Swapping residues on a nanobody against a staphylococcal acetyltransferase

Our target is an acetyltransferase from Staphylococcus, or possibly one domain of it. The site is the face of a helix, together with the loop leading into it and the strands alongside.

Here is the target: MKIERITPDEAINLYHCMKKIDQESQYMLYLPDERTFESPNLYQDLAENYYIGVKQNDNTIVGYLSVHISEIKKIKHIGYIHTGLMEDFHQQGFATKMFNESIQWAMSRGLRRLELTVITYNSPAINFYEKIGFKIEGIKRESVYMDGLYHDELYMAKLLEGQMSEVIESI

And here is our starting binder, a nanobody: QVQLQESGGGLVQAGGSLRLSCAVSGITFSENVMYWYRQAPGKQRELVAIILVRGGATYADSAKGRFTISRDNTKNTVYLQMDNLKPEDTAVYYCNAFDGTNPYWGQGTQVTVSS

The predicted pose of the binder on its target:
């Protein structure tokens, strides 16, 4: 097992991983059969964004983490995280390894903030995010519709020890 | 066998206070996020407060500034301190935990706030 960047050439392998996780978990936004290879365009996404994966020796992807950064200058210090891990690979430290690598990358890139949302009843994920230093910032009301009900998410974020000096703003 | 037992509800005048307790057994309490929900007659159950394993907490808008969630891992108990109660806080209050993907609910405790 290895933790390393996912390249655009691996788009189909990532797609199979994402689709498997959609089928395993009610916490993912996509319904089990909703995701297709053409939408979203994973090749373009991989070319434009940071992706890291848990790979088997044959390069099968079994987990992923992405950091999306806006080109808008006022918010380019923020990384938005999406992540998933196949059920059979839970409780083996792989999520921790992906996050640790991504945090180091984010700090080296000069990001000051990582953020995510998580469904309020996904207790294992919330517990994990708190353990690695994410804090609750609020409730995103009725952001997921599932099984005839509207569900809330938590906004969570981790502030990074910045590489930037504090800037004294001019008037 | 997971059990959640709420207590501390009752009748109180508007502006008063109550402290709800929820004793938890059958799960590793110290490793679980704990939740308070409430359900008024004719309404859907709504989230009131969340407390994380390491003590981070957040509240629904209706509870902010008036309610405080806390936990005591030595007693396997989660609390909801409710201050400045209003008639619209009248509801059955439920504590809740998730174990992986399975929710666990208590039986609820009635809170009634009279004007």
């Amino acid at each position: 097992m290895k933790i390393e960047r996912i390249t655009p050439d691996e788009a189909i392998n990532l797609y199979h991983c994402m689709k498997k996780i959609d089928q395993e978990s009610q916490y993912m936004l996509y319904l089990p059969d909703e995701r297709t290879f053409e939408s979203p365009n994973l090749y373009q996404d991989l070319a434009e964004n940071y992706y890291i994966g848990v790979k088997q020796n044959d390069n099968t992807i079994v987990g992923y983490l992405s950091v999306h950064i806006s080109e808008i200058k006022k918010i380019k210090h923020i990384g938005y995280i999406h992540t998933g891990l196949m059920e059979d690979f839970h409780q083996q430290g792989f999520a921790t390894k992906m996050f640790n690598e991504s945090i180091q990358w984010a700090m080296s890139r000069g990001l000051r903030r990582l953020e995510l949302t998580v469904i309020t009843y996904n207790s294992p994920a919330i517990n994990f995010y708190e353990k690695i230093g994410f804090k609750i910032e609020g409730i995103k009301r009725e952001s997921v519709y599932m099984d005839g009900l509207y569900h809330d998410e938590l906004y969570m974020a981790k502030l990074l020890e910045g590489q930037m000096s504090e800037v004294i703003e001019s008037i | 066998q997971v059990q959640l037992q709420e207590s501390g509800g009752g009748l109180v005048q508007a502006g008063g206070s109550l402290r709800l307790s929820c004793a938890v057994s059958g799960i590793t309490f110290s490793e679980n996020v704990m939740y308070w929900y409430r359900q008024a007659p004719g309404k859907q159950r709504e989230l009131v407060a969340i407390i994380l394993v390491r003590g981070g907490a957040t509240y629904a808008d209706s509870a902010k500034g008036r309610f405080t969630i806390s936990r005591d891992n030595t007693k396997n108990t989660v609390y909801l301190q409710m201050d400045n109660l209003k008639p619209e806080d009248t509801a059955v209050y439920y504590c809740n935990a998730f174990d992986g993907t399975n929710p666990y609910w208590g039986q609820g405790t009635q809170v009634t706030v009279s004007s």

Every structure and every effect on binding here is a prediction model's guess, presumably a sensible one, and none is measured.

Numbering runs sequentially along each chain, with no antibody scheme. Swaps are always in the binder, and residues numbered above 115 always belong to the target. Each step is compared with the baseline, the best design so far.

Step 1. We begin with Y35G, L52F, Y59N and G100A. Y35, in CDR1, rests on target T120 and hydrogen-bonds to its backbone. In CDR2, L52 sits against I126, E130 and I136, and Y59 grazes I139. G100, in CDR3, brushes the target's Y27 and P124. The variant is far inferior by the score, and the model cannot place it reliably. Losing the tyrosine or crowding position 52 could each be responsible.

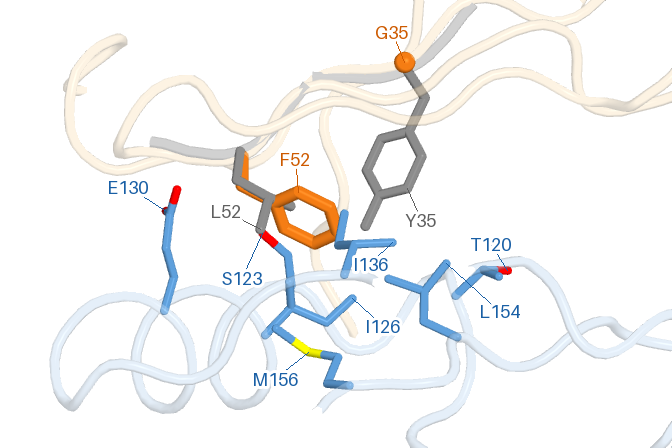
L52F and Y35G laid onto the earlier pose near target T120, I126, E130 and I136, with old side chains gray, new ones orange and target residues blue. Only one of the repeated predictions is pictured each time, with dashes for its possible hydrogen bonds; only those that persist from model to model count as bonds in the text.

Step 2. Now take Y35F alone, which removes only the hydroxyl from the ring lying on target T120. By the score, this is greatly inferior, again without a dependable pose. The hydroxyl probably supplies the hydrogen bond to T120's backbone, and that bond may help fix the binder in place.

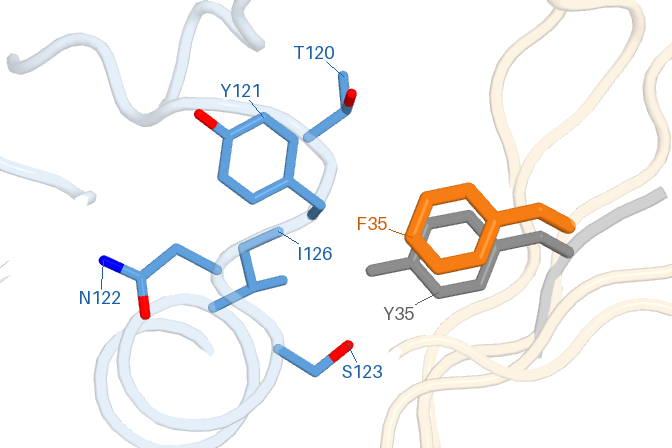
Y35F beside target T120, Y121, S123 and I126.

Step 3. Next come V33I, R54L, F98G and G100D. V33, in CDR1, touches target S123 and I126. R54, in CDR2, lies against E130 and K131 and bonds to E130 through its backbone. In CDR3, F98 leans on S123 and G100 skims the target's Y27 and P124. This design is superior by the score, and all four swaps enter the baseline. I33 reaches N127 as well, L54 keeps the E130 contacts, G98 makes a backbone hydrogen bond to S123, and D100 bonds to target Y27. Framework residues join in, Q44 at L149 and Y150, and L47 at T120, which binder I50 leaves. Fuller packing may help, as may removing a positive charge beside K131, but no single swap can claim the gain.

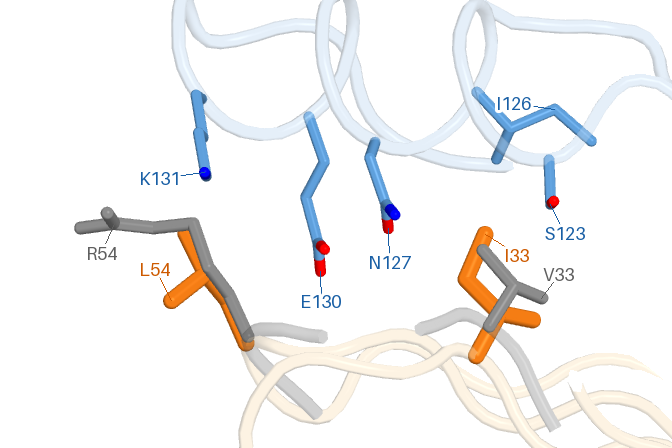
V33I and R54L along target S123, I126, N127, E130 and K131.

Step 4. I33H replaces the isoleucine nestled against target S123, I126 and N127. The score puts it far below the baseline. Histidine keeps all three neighbors and even hydrogen-bonds to N127, while binder L47 loses T120. A flat, polar ring may suit the surface around I126 less well than an aliphatic side chain. An extra hydrogen bond need not be an improvement.

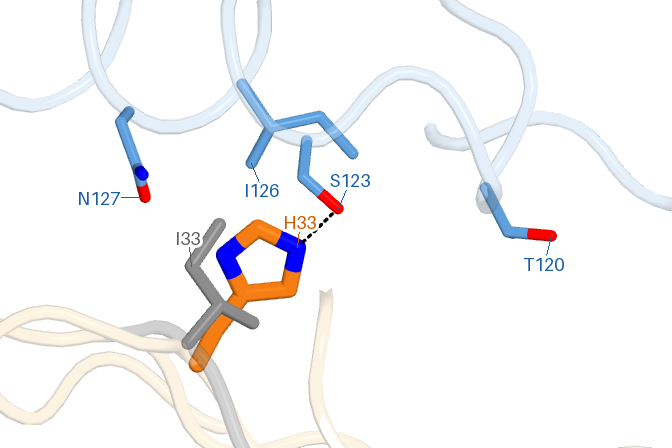
I33H among target T120, S123, I126 and N127.

Step 5. We combine E31S, V53N, L54Y and D99W. E31, in CDR1, just reaches target N127. The backbones of V53 and L54 bond to E130, which L54 also packs against, and D99, in CDR3, skims Y121, S123 and P124. The result is much inferior, with no trustworthy pose. Two large aromatics might crowd the interface, though we cannot separate the four effects.

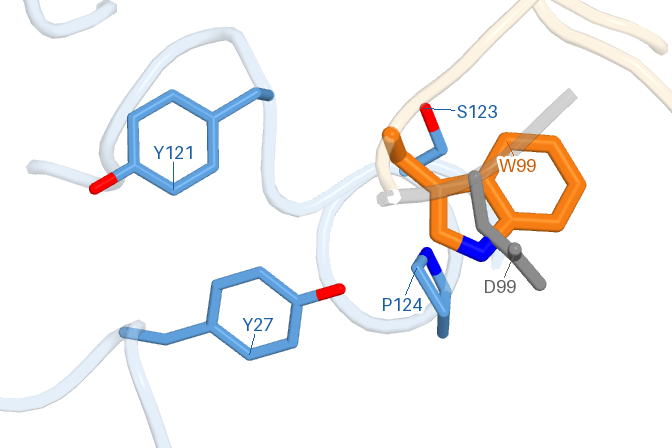
D99W near the target's Y27, Y121, S123 and P124.

Step 6. P103Q changes a CDR3 proline that has no consistent contact with the target. It proves superior by the score and joins the baseline. The glutamine only grazes target Y121, and binder D100 loses its bond to target Y27, so the contacts do not explain the gain. Perhaps releasing proline's backbone constraint lets the loop settle.

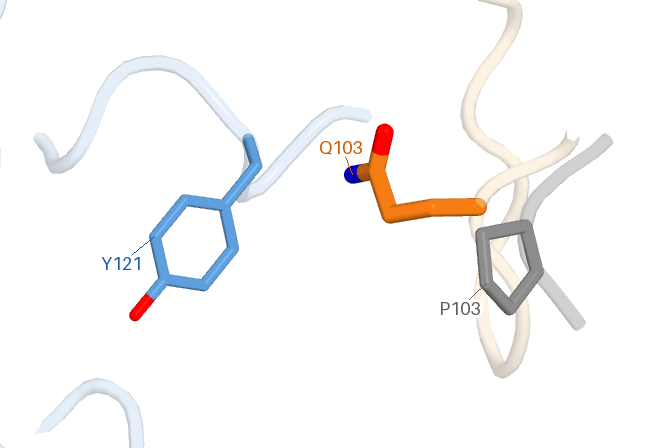
P103Q next to target Y121.

Step 7. Consider Y35W, L54F, G55K and G98A. Y35 holds target T120, L54 lies on and bonds to E130, G55 in CDR2 brushes E130, and G98's backbone bonds to S123. This set is inferior by a wide margin, and its placement is uncertain. Every swap adds bulk, and tryptophan lacks the tyrosine hydroxyl, so there are several plausible causes.

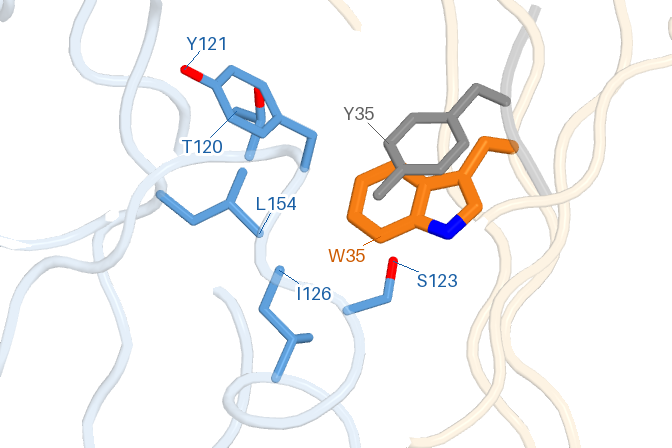
Y35W near target T120, Y121, S123, I126 and L154.

Step 8. A57I enlarges a CDR2 alanine that makes no lasting target contact. The score finds it superior, so we carry it forward. I57 itself only brushes target I136, but the backbones of binder G55 and G56 now hydrogen-bond to E130. The branched side chain may work indirectly, steadying the loop around that glutamate.

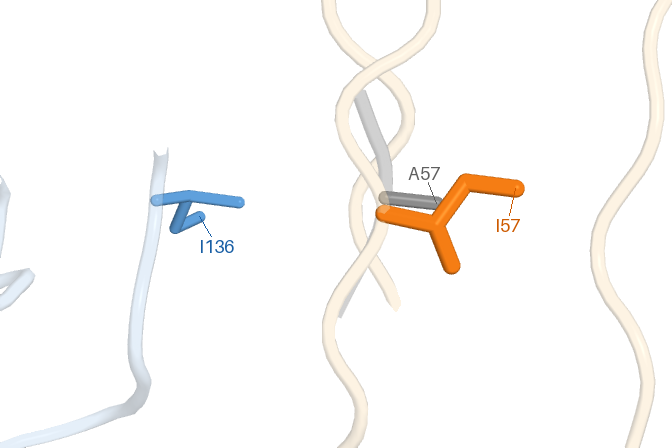
A57I beside target I136.

Step 9. Here we make L52N, L54H, Y59N and D100E. L52 sits on target I126, E130 and I136, L54 holds E130, and Y59 grazes I139. D100, in the present baseline, hydrogen-bonds to N127. The design is far inferior by the score. The binder shifts: N52 scarcely reaches E130, H54 has no stable contact, I33 leaves S123 and I126, and Y35 loses its T120 bond. N59 still grazes I139. E100 gains packing on F128 and a salt bridge to K131, which apparently cannot make up for the lost nonpolar contacts.

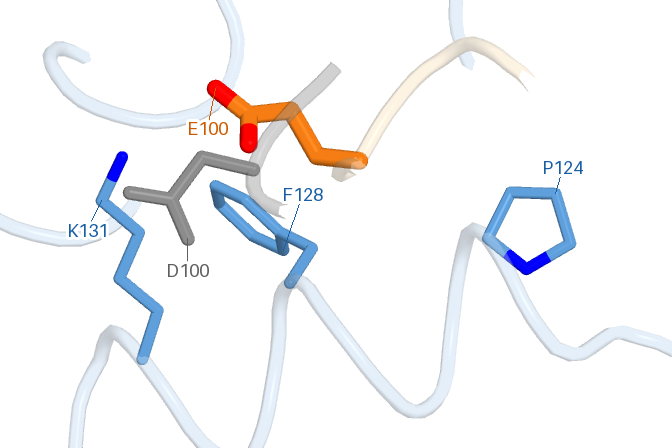
D100E near target P124, F128 and K131, with the old binder laid onto the new pose.

Step 10. G56Y puts a ring on a CDR2 glycine whose backbone bonds to target E130. By the score it is markedly inferior. Y56 hardly touches E130, and neighboring G55 loses its bond too. Glycine can adopt backbone angles that other residues resist, and this turn probably relies on that.

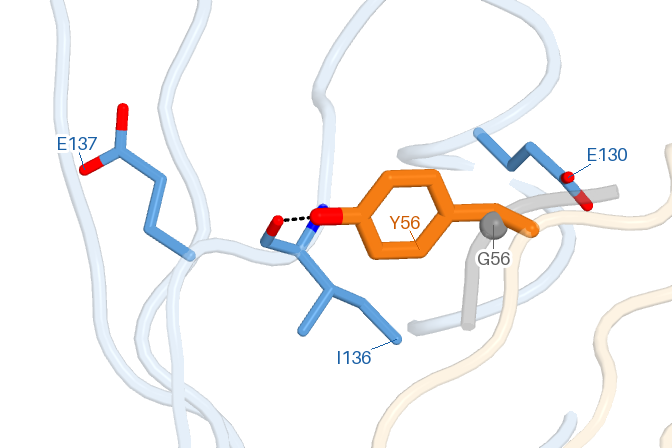
G56Y near target E130, I136 and E137.

Step 11. T58A trims a CDR2 threonine resting on target I136 and I139. The score is essentially unchanged, and the baseline stays. Alanine touches both isoleucines, suggesting that a small side chain is enough and the hydroxyl adds little.

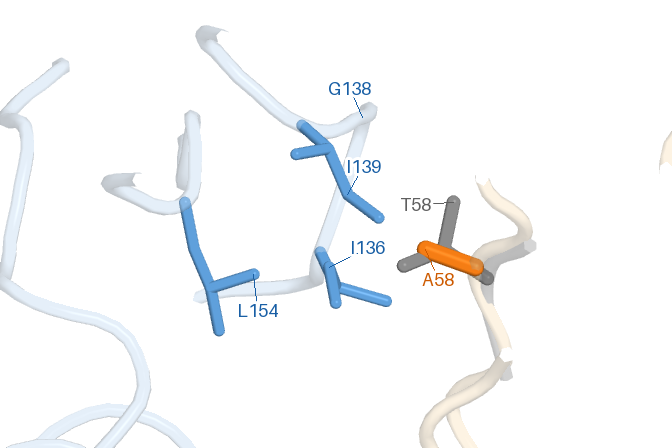
T58A against target I136, G138, I139 and L154.

Step 12. T58A returns with G98N, D99N and N102G, all three in CDR3. T58 rests on target I136 and I139. In this baseline G98 skims S123 and N127, D99's backbone bonds to S123, and N102 brushes S123. The variant is about level by the score and is not kept. A58 retains its contacts, N98 takes over the S123 bond from position 99, and G102 has no steady partner. Binder I50 picks up L154, while D100 loses its bond to N127 and Q103 the one it has by now to Y121's backbone. CDR3 seems able to trade contacts at little net cost.

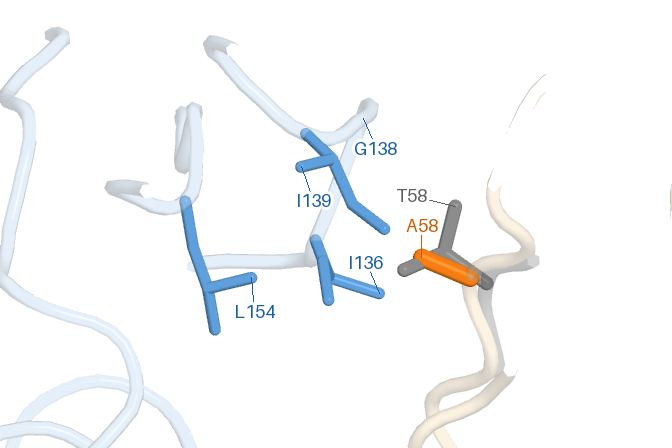
T58A, one swap of this set, beside target I136, I139 and L154.

Step 13. D100N removes the charge from the aspartate bonded to target N127. It is neither superior nor inferior to speak of, so D100 remains. Asparagine merely brushes S123, P124 and N127, which suggests that neither the charge nor that bond contributes much.

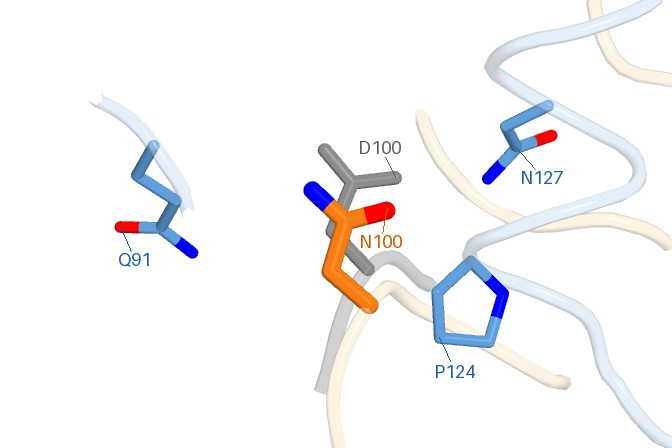
D100N near the target's Q91, P124 and N127.

Step 14. Now we try L52P, G56N, G98A and D99T. L52 covers target I126, E130 and I136, G56 bonds to E130, G98 skims S123 and N127, and D99 bonds to S123. The score rates this far inferior, and no convincing pose emerges. Proline at 52 and the loss of glycine at 56 could both distort CDR2, although neither is isolated here.

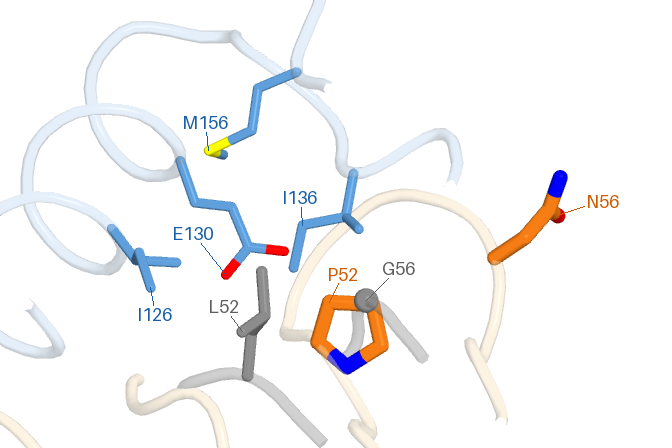
L52P and G56N near target I126, E130, I136 and M156.

Step 15. The swaps are I33N, Y35S, L54R and G55K. I33 lies on target S123, I126 and N127, Y35 holds T120, and L54 and G55 both bond to E130. We get a greatly inferior design that the model cannot dock with confidence. Positive charges near E130 may look attractive, but K131 is next door, and the set also strips nonpolar surface from two CDR1 contacts.

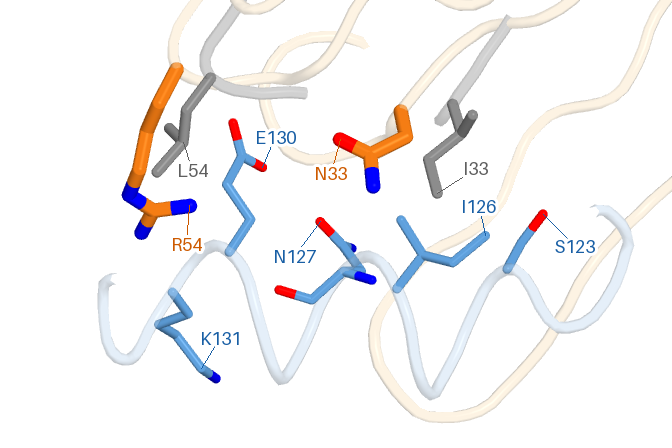
I33N and L54R along target S123, I126, N127, E130 and K131.

Step 16. Take Y35L, I57F, T58D and G98P. Y35 is bonded to target T120, I57 brushes I136, T58 rests on I136 and I139, and G98 skims S123 and N127. This one is inferior by the score, though less drastically. L35 only grazes T120, and F57 still just brushes I136. D58 keeps its packing and bonds to G138's backbone, while P98 lies on Y121 and S123 and bonds to the latter. Binder E31 gains a bond to N127, but I33 and D100 lose their hold on it, and D99 loses its S123 bond. The new bonds may partly offset the missing tyrosine, since a pose survives here without it.

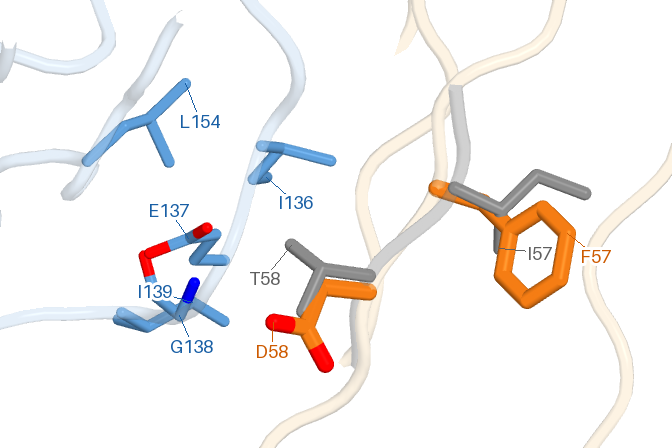
T58D and I57F beside target I136, E137, G138 and I139.

Step 17. L52V shortens the leucine spanning target I126, E130 and I136. By the score, valine is plainly inferior. It packs only on E130, and although binder I50 gains L154, G55 and G56 lose their E130 bonds. Leucine's reach probably both covers the two isoleucines and positions the loop.

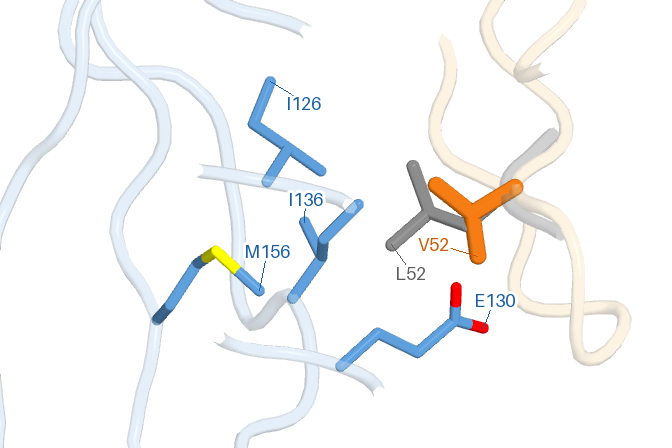
L52V among target I126, E130, I136 and M156.

Step 18. L52R puts a long, charged side chain in place of that same leucine on target I126, E130 and I136. It comes out far inferior by the score. Arginine forms a salt bridge with E130, but the binder moves, pulling I33 off S123 and I126 and breaking Y35's bond to T120. This spot seems to need nonpolar packing more than a partner for the charge.

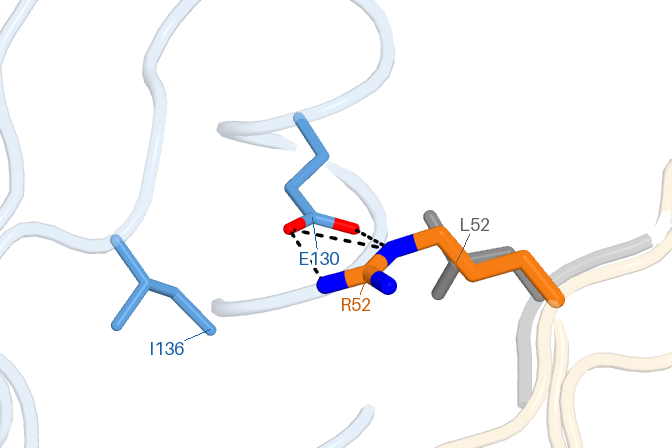
L52R near target E130 and I136, with the old binder laid onto the new pose.

The best design overall is the baseline from step 8, carrying V33I, R54L, A57I, F98G, G100D and P103Q. It is far superior to the start by the score, and its interface is confidently predicted.

Its sequence is: QVQLQESGGGLVQAGGSLRLSCAVSGITFSENIMYWYRQAPGKQRELVAIILVLGGITYADSAKGRFTISRDNTKNTVYLQMDNLKPEDTAVYYCNAGDDTNQYWGQGTQVTVSS

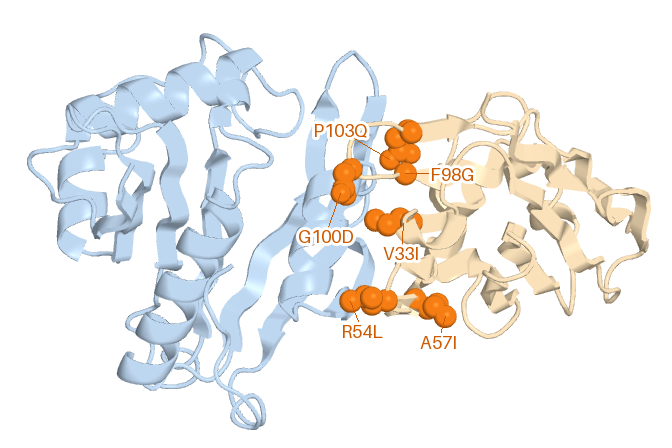
The whole final complex, with the target pale blue, the binder pale orange and side chains that differ from the start as orange spheres.

So what does this target want from a binder? The predictions favor tyrosine at 35, bonded to the backbone of target T120; an aliphatic residue such as isoleucine at 33, against S123, I126 and N127; and leucine at 52, spanning I126 and I136. They favor meeting E130 with the backbone of binder residues 53 to 56, with glycine at 56 and isoleucine at 57 apparently shaping the turn. Leucine at 54 and glycine at 55 belong to that arrangement, though neither is tested alone.

Framework Q44 and L47 extend the modelled interface. Position 58 accepts threonine or alanine, and CDR3 tolerates some polar exchanges, with glutamine preferred over proline at 103. The predictions argue against replacing Y35, shortening or charging L52, putting histidine at 33 or a bulky ring at 56, and giving up well-fitted nonpolar packing for an extra hydrogen bond or salt bridge.